Designing a nanobody against an HPt domain

The surface this nanobody covers is a stretch of helices, with hydrophobic side chains lying among glutamates, serines and threonines. It belongs to an HPt domain-containing protein from Gammaproteobacteria. All structures and binding effects here are computed predictions, not experimental results.

Target sequence: MSQTAMDAGAFAEMKELMGSSFIEIITMCLQNLPEQLIQVEAAIKSQDADALFNVAHKMKSSCGSIGAFGLAKKIEVIELIGRDGTTNVSEQAYEELLSSATQVISILTAELATDGT

Starting nanobody: QVQLQESGGGLVAAGGSLRLSCAASGNTRNIVATGWYRQAPGKERELVASILLGGGTDYADSVKGRFTISRDNAKNTVYLAMASLKPEDTAVYYCAAGDLGNFRGIVLSEEQVSYWGQGTQVTVSS

Structure prediction before any mutation:
Amino acid sequence: MSQTAMDAGAFAEMKELMGSSFIEIITMCLQNLPEQLIQVEAAIKSQDADALFNVAHKMKSSCGSIGAFGLAKKIEVIELIGRDGTTNVSEQAYEELLSSATQVISILTAELATDGT
Amino acid sequence: QVQLQESGGGLVAAGGSLRLSCAASGNTRNIVATGWYRQAPGKERELVASILLGGGTDYADSVKGRFTISRDNAKNTVYLAMASLKPEDTAVYYCAAGDLGNFRGIVLSEEQVSYWGQGTQVTVSS
């Protein structure tokens, strides 16, 4: 069973609710998400559990606000590891995070392309 | 540091098929997009196809329906299956990869490429 990174219904609902602000929100998410993933990797490499928790916590909130619930669940795995005081992120968990995040980046970029006409 | 190695190029008659391979080695953990560019003599380099880590694909209009990009994650290898080849497909084909730090979209644009292969020649005779 594949797990979708973005809840299409929630994404559509947020688009309707936010109107013109939606473009600003998804632009911000698209700009921030790659940097936050870099910070996740950096925290793992430096074994900084507090940094890992803090960046994952921010990412989870941002994903939830646009309906990226599948991605948020992958981020929550990382967040809980950091909250427990470790950076013991498995290769599988990291790969699943990147795969899910890439799907969200693709969706947000496609949305901006259709609205940028 | 990531190295990209192309293989599978060569000479083929029009209407024929080839499959290009791009094997990635080194620290490939953060590669999130891989694609193929081509450059024919006297022309600008153009994106042919790209594939994202999550599975999304994109193709140039000129190759849609004829070329298929795919990825074997276990081998860190991306393939370009080329069918119904035309003389206009003659070019040097370059593997390109974008890492997480550079990637900002659904298509692997040149600005987002972190690593290039050395290229492999594809020649389609009429």
């Amino acid at each position: 069973m594949s797990q979708t990174a973005m809840d299409a219904g929630a994404f559509a609902e947020m688009k309707e609710l936010m109107g013109s602000s939606f473009i600003e929100i998804i632009t911000m998410c698209l700009q921030n998400l790659p940097e936050q993933l870099i910070q996740v990797e950096a925290a793992i490499k430096s074994q900084d559990a507090d940094a890992l928790f803090n960046v994952a916590h921010k990412m989870k909130s941002s994903c939830g606000s646009i309906g990226a619930f599948g991605l948020a669940k992958k981020i929550e795995v990382i967040e809980l590891i950091g909250r427990d005081g470790t950076t013991n992120v498995s290769e599988q968990a990291y790969e699943e995070l990147l795969s899910s995040a890439t799907q969200v980046i693709s969706i947000l970029t496609a949305e901006l392309a259709t609205d940028g006409t | 540091q990531v190295q990209l190695q192309e293989s599978g190029g060569g000479l083929v008659a029009a209407g024929g098929s080839l499959r290009l391979s791009c094997a990635a080695s080194g620290n490939t953990r953060n590669i999130v997009a891989t694609g193929w560019y081509r450059q024919a003599p006297g022309k600008e380099r153009e994106l042919v196809a790209s594939i994202l880590l999550g599975g999304g694909t994109d193709y140039a209009d000129s190759v849609k329906g004829r070329f298929t990009i795919s990825r074997d994650n276990a081998k860190n290898t991306v393939y370009l299956a080329m069918a119904s080849l035309k003389p206009e497909d003659t070019a040097v084909y370059y593997c390109a990869a974008g890492d997480l730090g550079n990637f900002r979209g659904i298509v692997l644009s040149e600005e987002q490429v972190s690593y290039w292969g050395q290229g492999t020649q594809v020649t389609v005779s009429s």

Positions are counted straight along each chain, without an antibody numbering scheme. At the start, the binder's CDR1 reaches target E41, E91 and Y94, and its CDR2 lies against target L98, S99 and T102. Its CDR3 meets target P34, L37, L98, I105, S106 and T109. Every edit is made to the binder, and each candidate is compared with the working design, the best so far.

What follows from L53D in CDR2 together with G101Q in CDR3? The pair is predicted to boost binding greatly and becomes the working design. Binder L53 rested on target L98 and S99, whereas D53 stays against S99 and hydrogen-bonds to its backbone. Q101 reaches target I38, where glycine had no lasting contact, and binder G54 gains a backbone hydrogen bond to target T102. Either edit could be responsible.

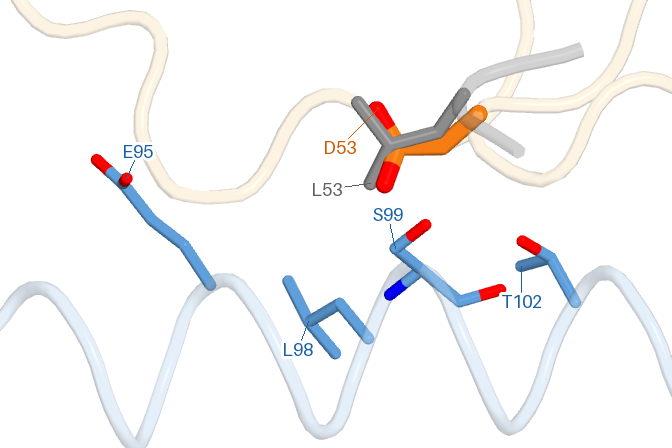
L53D beside target L98, S99 and T102, with the old side chain gray, the new one orange and target residues blue. Dashes in these pictures mark polar contacts in a single prediction; some don't hold up in repeat predictions, and the text doesn't count them.

How does Q101Y fare? Predicted affinity decreases sharply. Glutamine lay against target I38, but with tyrosine the complex has no reliable modelled arrangement. The larger ring may fit poorly in this particular background.

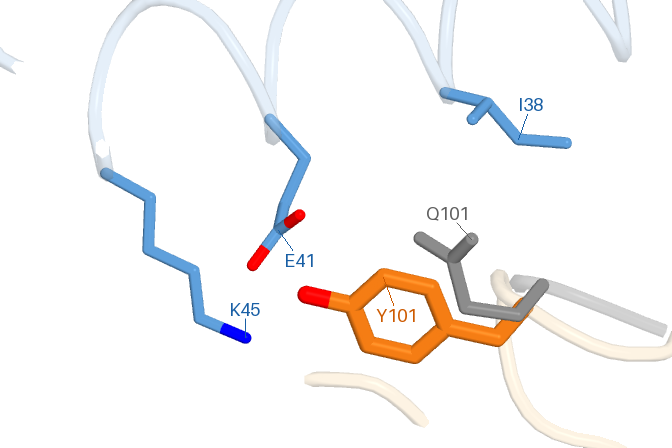
Q101Y, laid onto the earlier pose, near target I38, E41 and K45.

What about L52M in CDR2? It is predicted to be highly damaging. Leucine sat against target T102, and the methionine variant cannot be placed with confidence. A compact, branched side chain may suit this spot better than a long, flexible one.

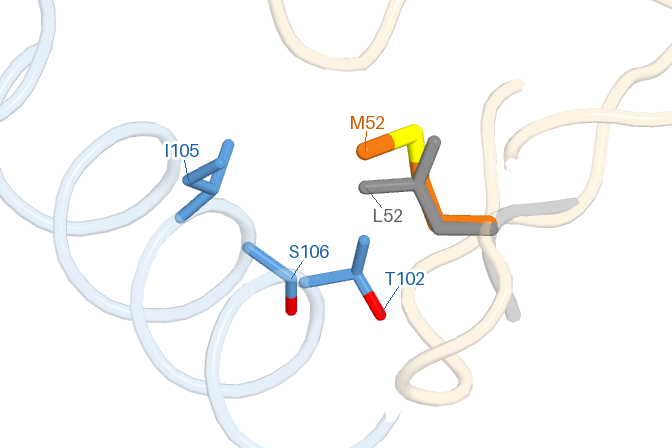
L52M, laid onto the earlier pose, near target T102, I105 and S106.

What happens with L100Y, R104E and I106N, all in CDR3? They are expected to reduce affinity severely, and the binding mode becomes uncertain. Binder L100 was nestled against target L37, I38 and E41, while R104 and I106 made little or no contact. That makes the bulkier, more polar tyrosine a suspect, though it is not tested alone.

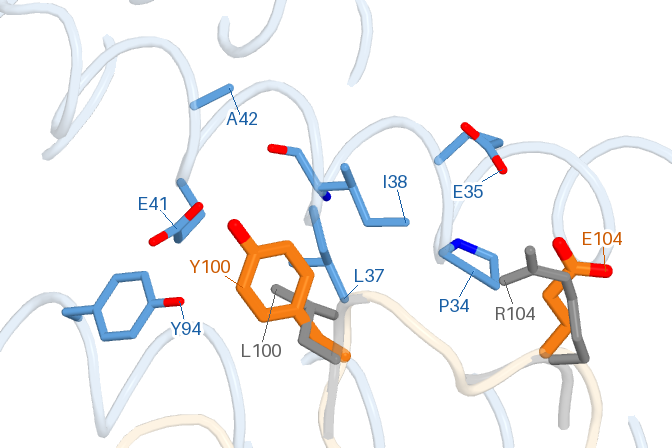
L100Y and R104E, laid onto the earlier pose, near target P34, L37, I38 and E41.

Where do V32D in CDR1 and F103I in CDR3 lead? Predicted affinity decreases steeply, with no dependable structure. Binder V32 touched target L98, and F103 spanned target P34, T102 and I105. A charge beside leucine could be costly, as could losing the broad aromatic ring.

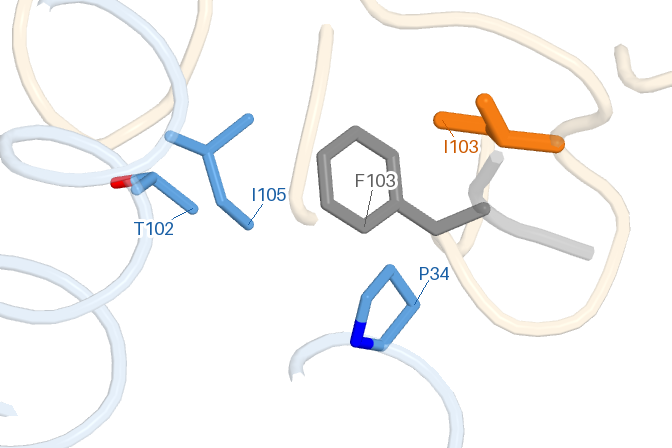
F103I, laid onto the earlier pose, near target P34, T102 and I105.

What does D53T do? It is predicted to be advantageous and joins the working design. Threonine keeps the contact with target S99 but gives up aspartate's hydrogen bond, so that bond appears dispensable. Binder I106 settles against target S106, while binder N30 loses its packing with target Y94. These shifts offer no clear reason for the gain.

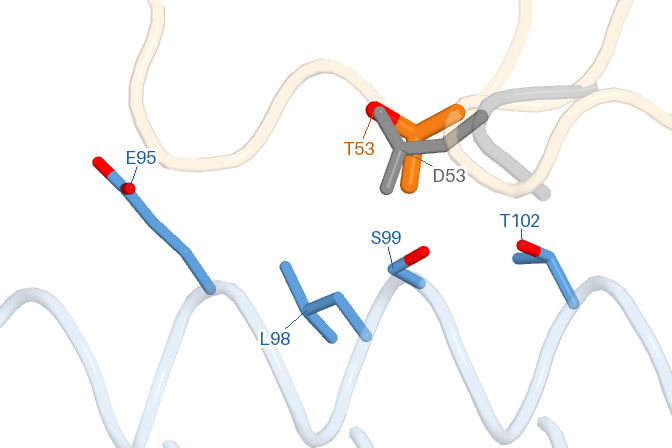
D53T beside target E95, L98, S99 and T102.

What comes of R29I, L52R and L100E, one in each CDR? The combination is predicted to diminish binding drastically and yields no trustworthy pose. Binder R29 formed salt bridges with target E41 and E91, which isoleucine cannot make. The other edits put charges where leucines met target T102 and the L37, I38 and E41 patch. Glutamate might also repel E41, but the effects cannot be separated.

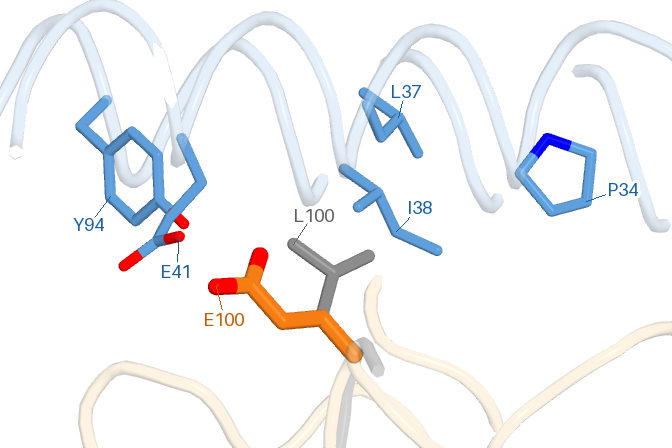
L100E, laid onto the earlier pose, near target L37, I38 and E41.

How do V32F, L100W and R104L work out? This candidate is predicted to be very damaging, and its placement is unresolved. Binder V32 lay against target L98, L100 against L37, I38 and E41, and R104 only grazed P34. Large rings may crowd the places that valine and leucine filled.

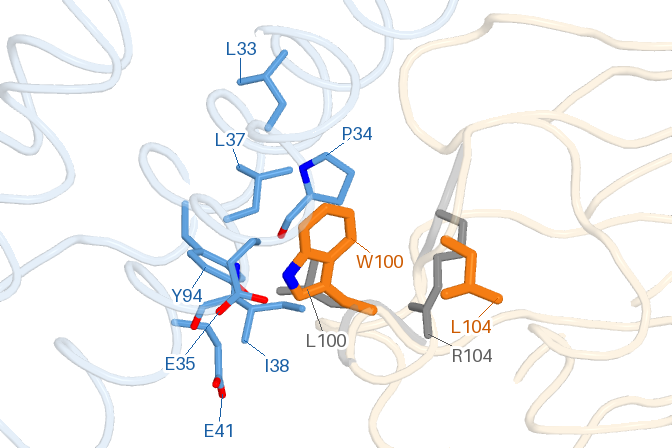
L100W and R104L, laid onto the earlier pose, near target P34, L37, I38 and E41.

What is the effect of T53L, Q101G and the CDR3 edit V113A? Together they are expected to reduce affinity greatly. Leucine extends threonine's contact with target S99 to L98 and T102. Position 101 only brushes the target before and after, and 113 stays clear. However, binder G54 loses its hydrogen bond to T102, and binder F103 leaves P34 and T102. Those losses may outweigh new contacts from binder R104 and I106.

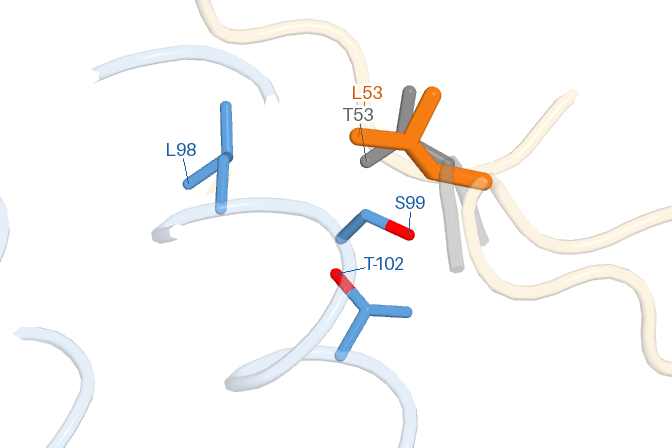
T53L beside target L98, S99 and T102.

And what of A33I in CDR1 with T53L and Q101Y? Predicted affinity increases, and this becomes the working design. Binder L53 covers target L98 as well as S99. Where glutamine skimmed target I38 and E41, Y101 lies against both and hydrogen-bonds to E41. Binder L52 gains target S106, while I106 loses S106 and T109.

Position 33 has no lasting target contact as either residue, though isoleucine might help shape the loops. Q101Y alone was strongly unfavorable earlier, so its effect seems to depend on position 33, position 53 or both.

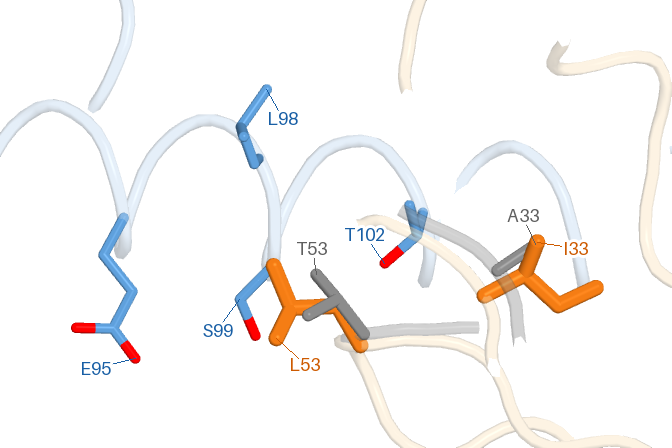
T53L and A33I, shown with target E95, L98, S99 and T102.

What results from Y101R? It is predicted to diminish binding strongly. Arginine forms a salt bridge with target E41, but gives up tyrosine's contact with I38 and comes close to the positively charged target K45. Repulsion there plausibly offsets the new ion pair.

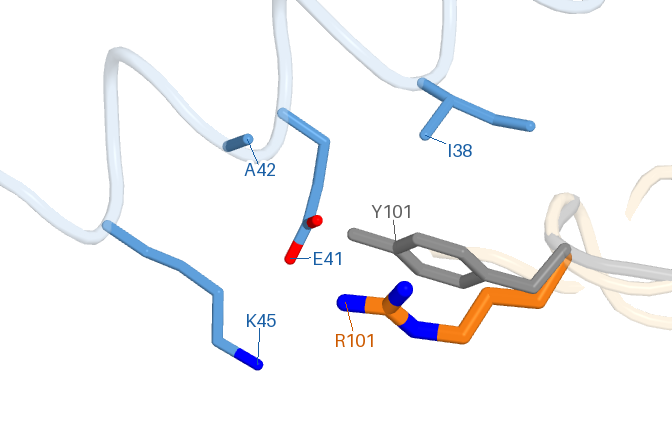
Y101R beside target I38, E41 and K45.

How does G54K in CDR2 turn out? A large decrease in affinity is predicted, with no convincing docking geometry. Glycine's backbone was hydrogen-bonded to target T102, a close approach that may leave no room for a side chain.

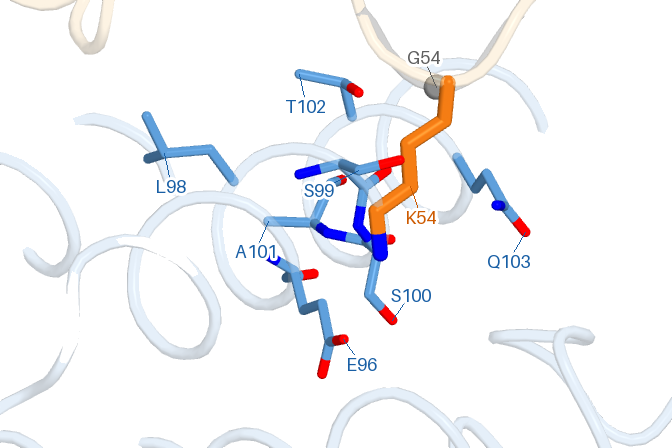
G54K, laid onto the earlier pose, near target S99, T102 and Q103.

What do R29F, G54N and G56Q do together? They are predicted to be severely damaging, and the modelled interface is uncertain. Phenylalanine cannot replace arginine's salt bridges to target E41 and E91. Side chains also appear where binder G54 bonded to target T102 and G56 brushed S106. Any of these could contribute.

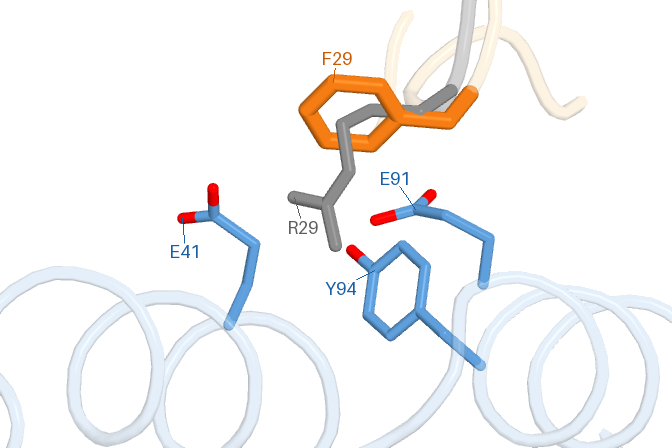
R29F, laid onto the earlier pose, near target E41, E91 and Y94.

What happens with R29Y alone? It is expected to reduce affinity sharply and gives no reliable complex. Arginine paired with target E41 and E91 while resting on Y94. Tyrosine offers a ring and a hydroxyl but no charge, which suggests that the salt bridges matter.

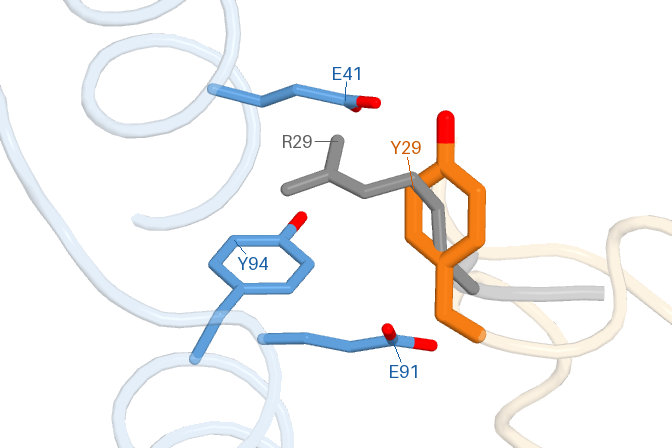
R29Y near target E41, E91 and Y94.

Where does L53D with G56I lead? Predicted affinity decreases heavily, leaving the binder's position in doubt. The edits remove leucine from target L98 and S99 and add bulk where glycine grazed S106. Aspartate was accommodated in an earlier working design, so G56I or the changed background may be responsible.

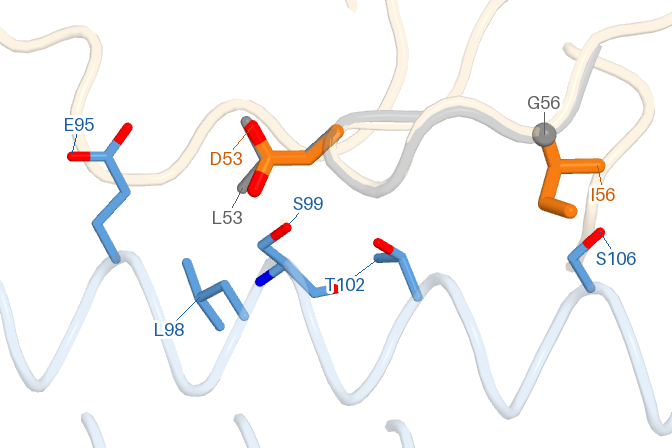
L53D and G56I, laid onto the earlier pose, near target L98, S99 and S106.

What about L53M with G54P? The pair is predicted to diminish binding greatly, with no credible pose. Methionine keeps the hydrophobic character that leucine brought to target L98 and S99. Proline restricts the backbone and lacks an amide hydrogen, so disturbing glycine's bond to T102 seems the likelier cause.

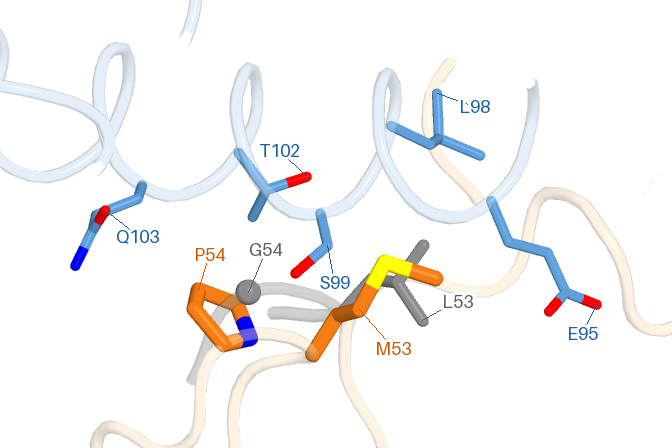
L53M and G54P near target L98, S99 and T102.

How does N30R in CDR1 fare? It is predicted to be highly damaging. Asparagine touched target E41 and hydrogen-bonded to Y94. Arginine drops that bond, reaches I38 and forms a salt bridge with E41. Meanwhile binder Y101 loses E41 and binder L52 loses T102, despite new contacts from V32 and L100. The longer side chain may displace a neighbor that already serves this glutamate.

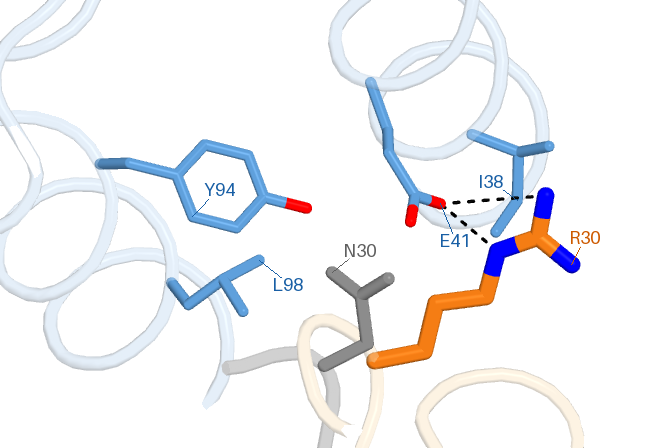
N30R beside target I38, E41 and Y94.

What does Y101K do? It is predicted to be tolerated, with essentially no change, so the working design keeps tyrosine. Lysine loses the contacts with target E41 and only brushes I38, while binder V32 gains L98. Tyrosine's hydrogen bond thus seems optional, and positive charge alone cannot explain the arginine result.

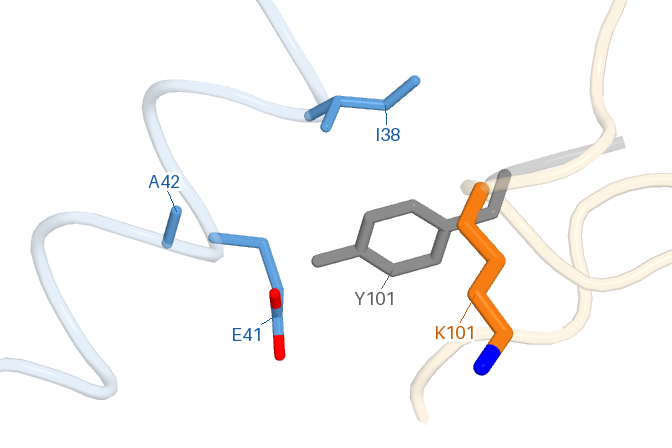
Y101K beside target I38, E41 and A42.

The best design overall comes from the A33I, T53L and Q101Y candidate. With leucine restored at 53, it differs from the start only by A33I and G101Y. It is expected to enhance affinity greatly over the start, and its interface is modelled with confidence.

Final nanobody: QVQLQESGGGLVAAGGSLRLSCAASGNTRNIVITGWYRQAPGKERELVASILLGGGTDYADSVKGRFTISRDNAKNTVYLAMASLKPEDTAVYYCAAGDLYNFRGIVLSEEQVSYWGQGTQVTVSS

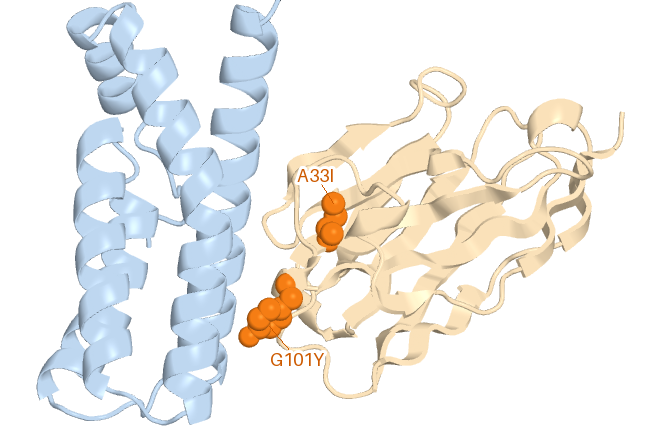
The final complex, with the target pale blue, the binder pale orange and side chains that differ from the start as orange spheres.

Against this target, the predictions favor arginine at binder position 29 to pair with target E41 and E91, and a short polar asparagine at 30 for target Y94. In CDR2 they favor leucine at 52 against T102 and S106, and glycine at 54 for its backbone bond to T102. Position 53, beside S99, accepts leucine, threonine or aspartate depending on context. In CDR3, the favored design has L100 on target L37 and I38, and F103 across P34, T102 and I105. Alongside I33 and L53, either tyrosine or lysine suits position 101.

The predictions argue against tyrosine at 29, methionine at 52, lysine at 54, and arginine at 30 or 101, even though those arginines form salt bridges with E41. Rings or charges at 32 and 100, isoleucine at 103 and side chains at 56 also look risky, although that evidence comes only from combined edits.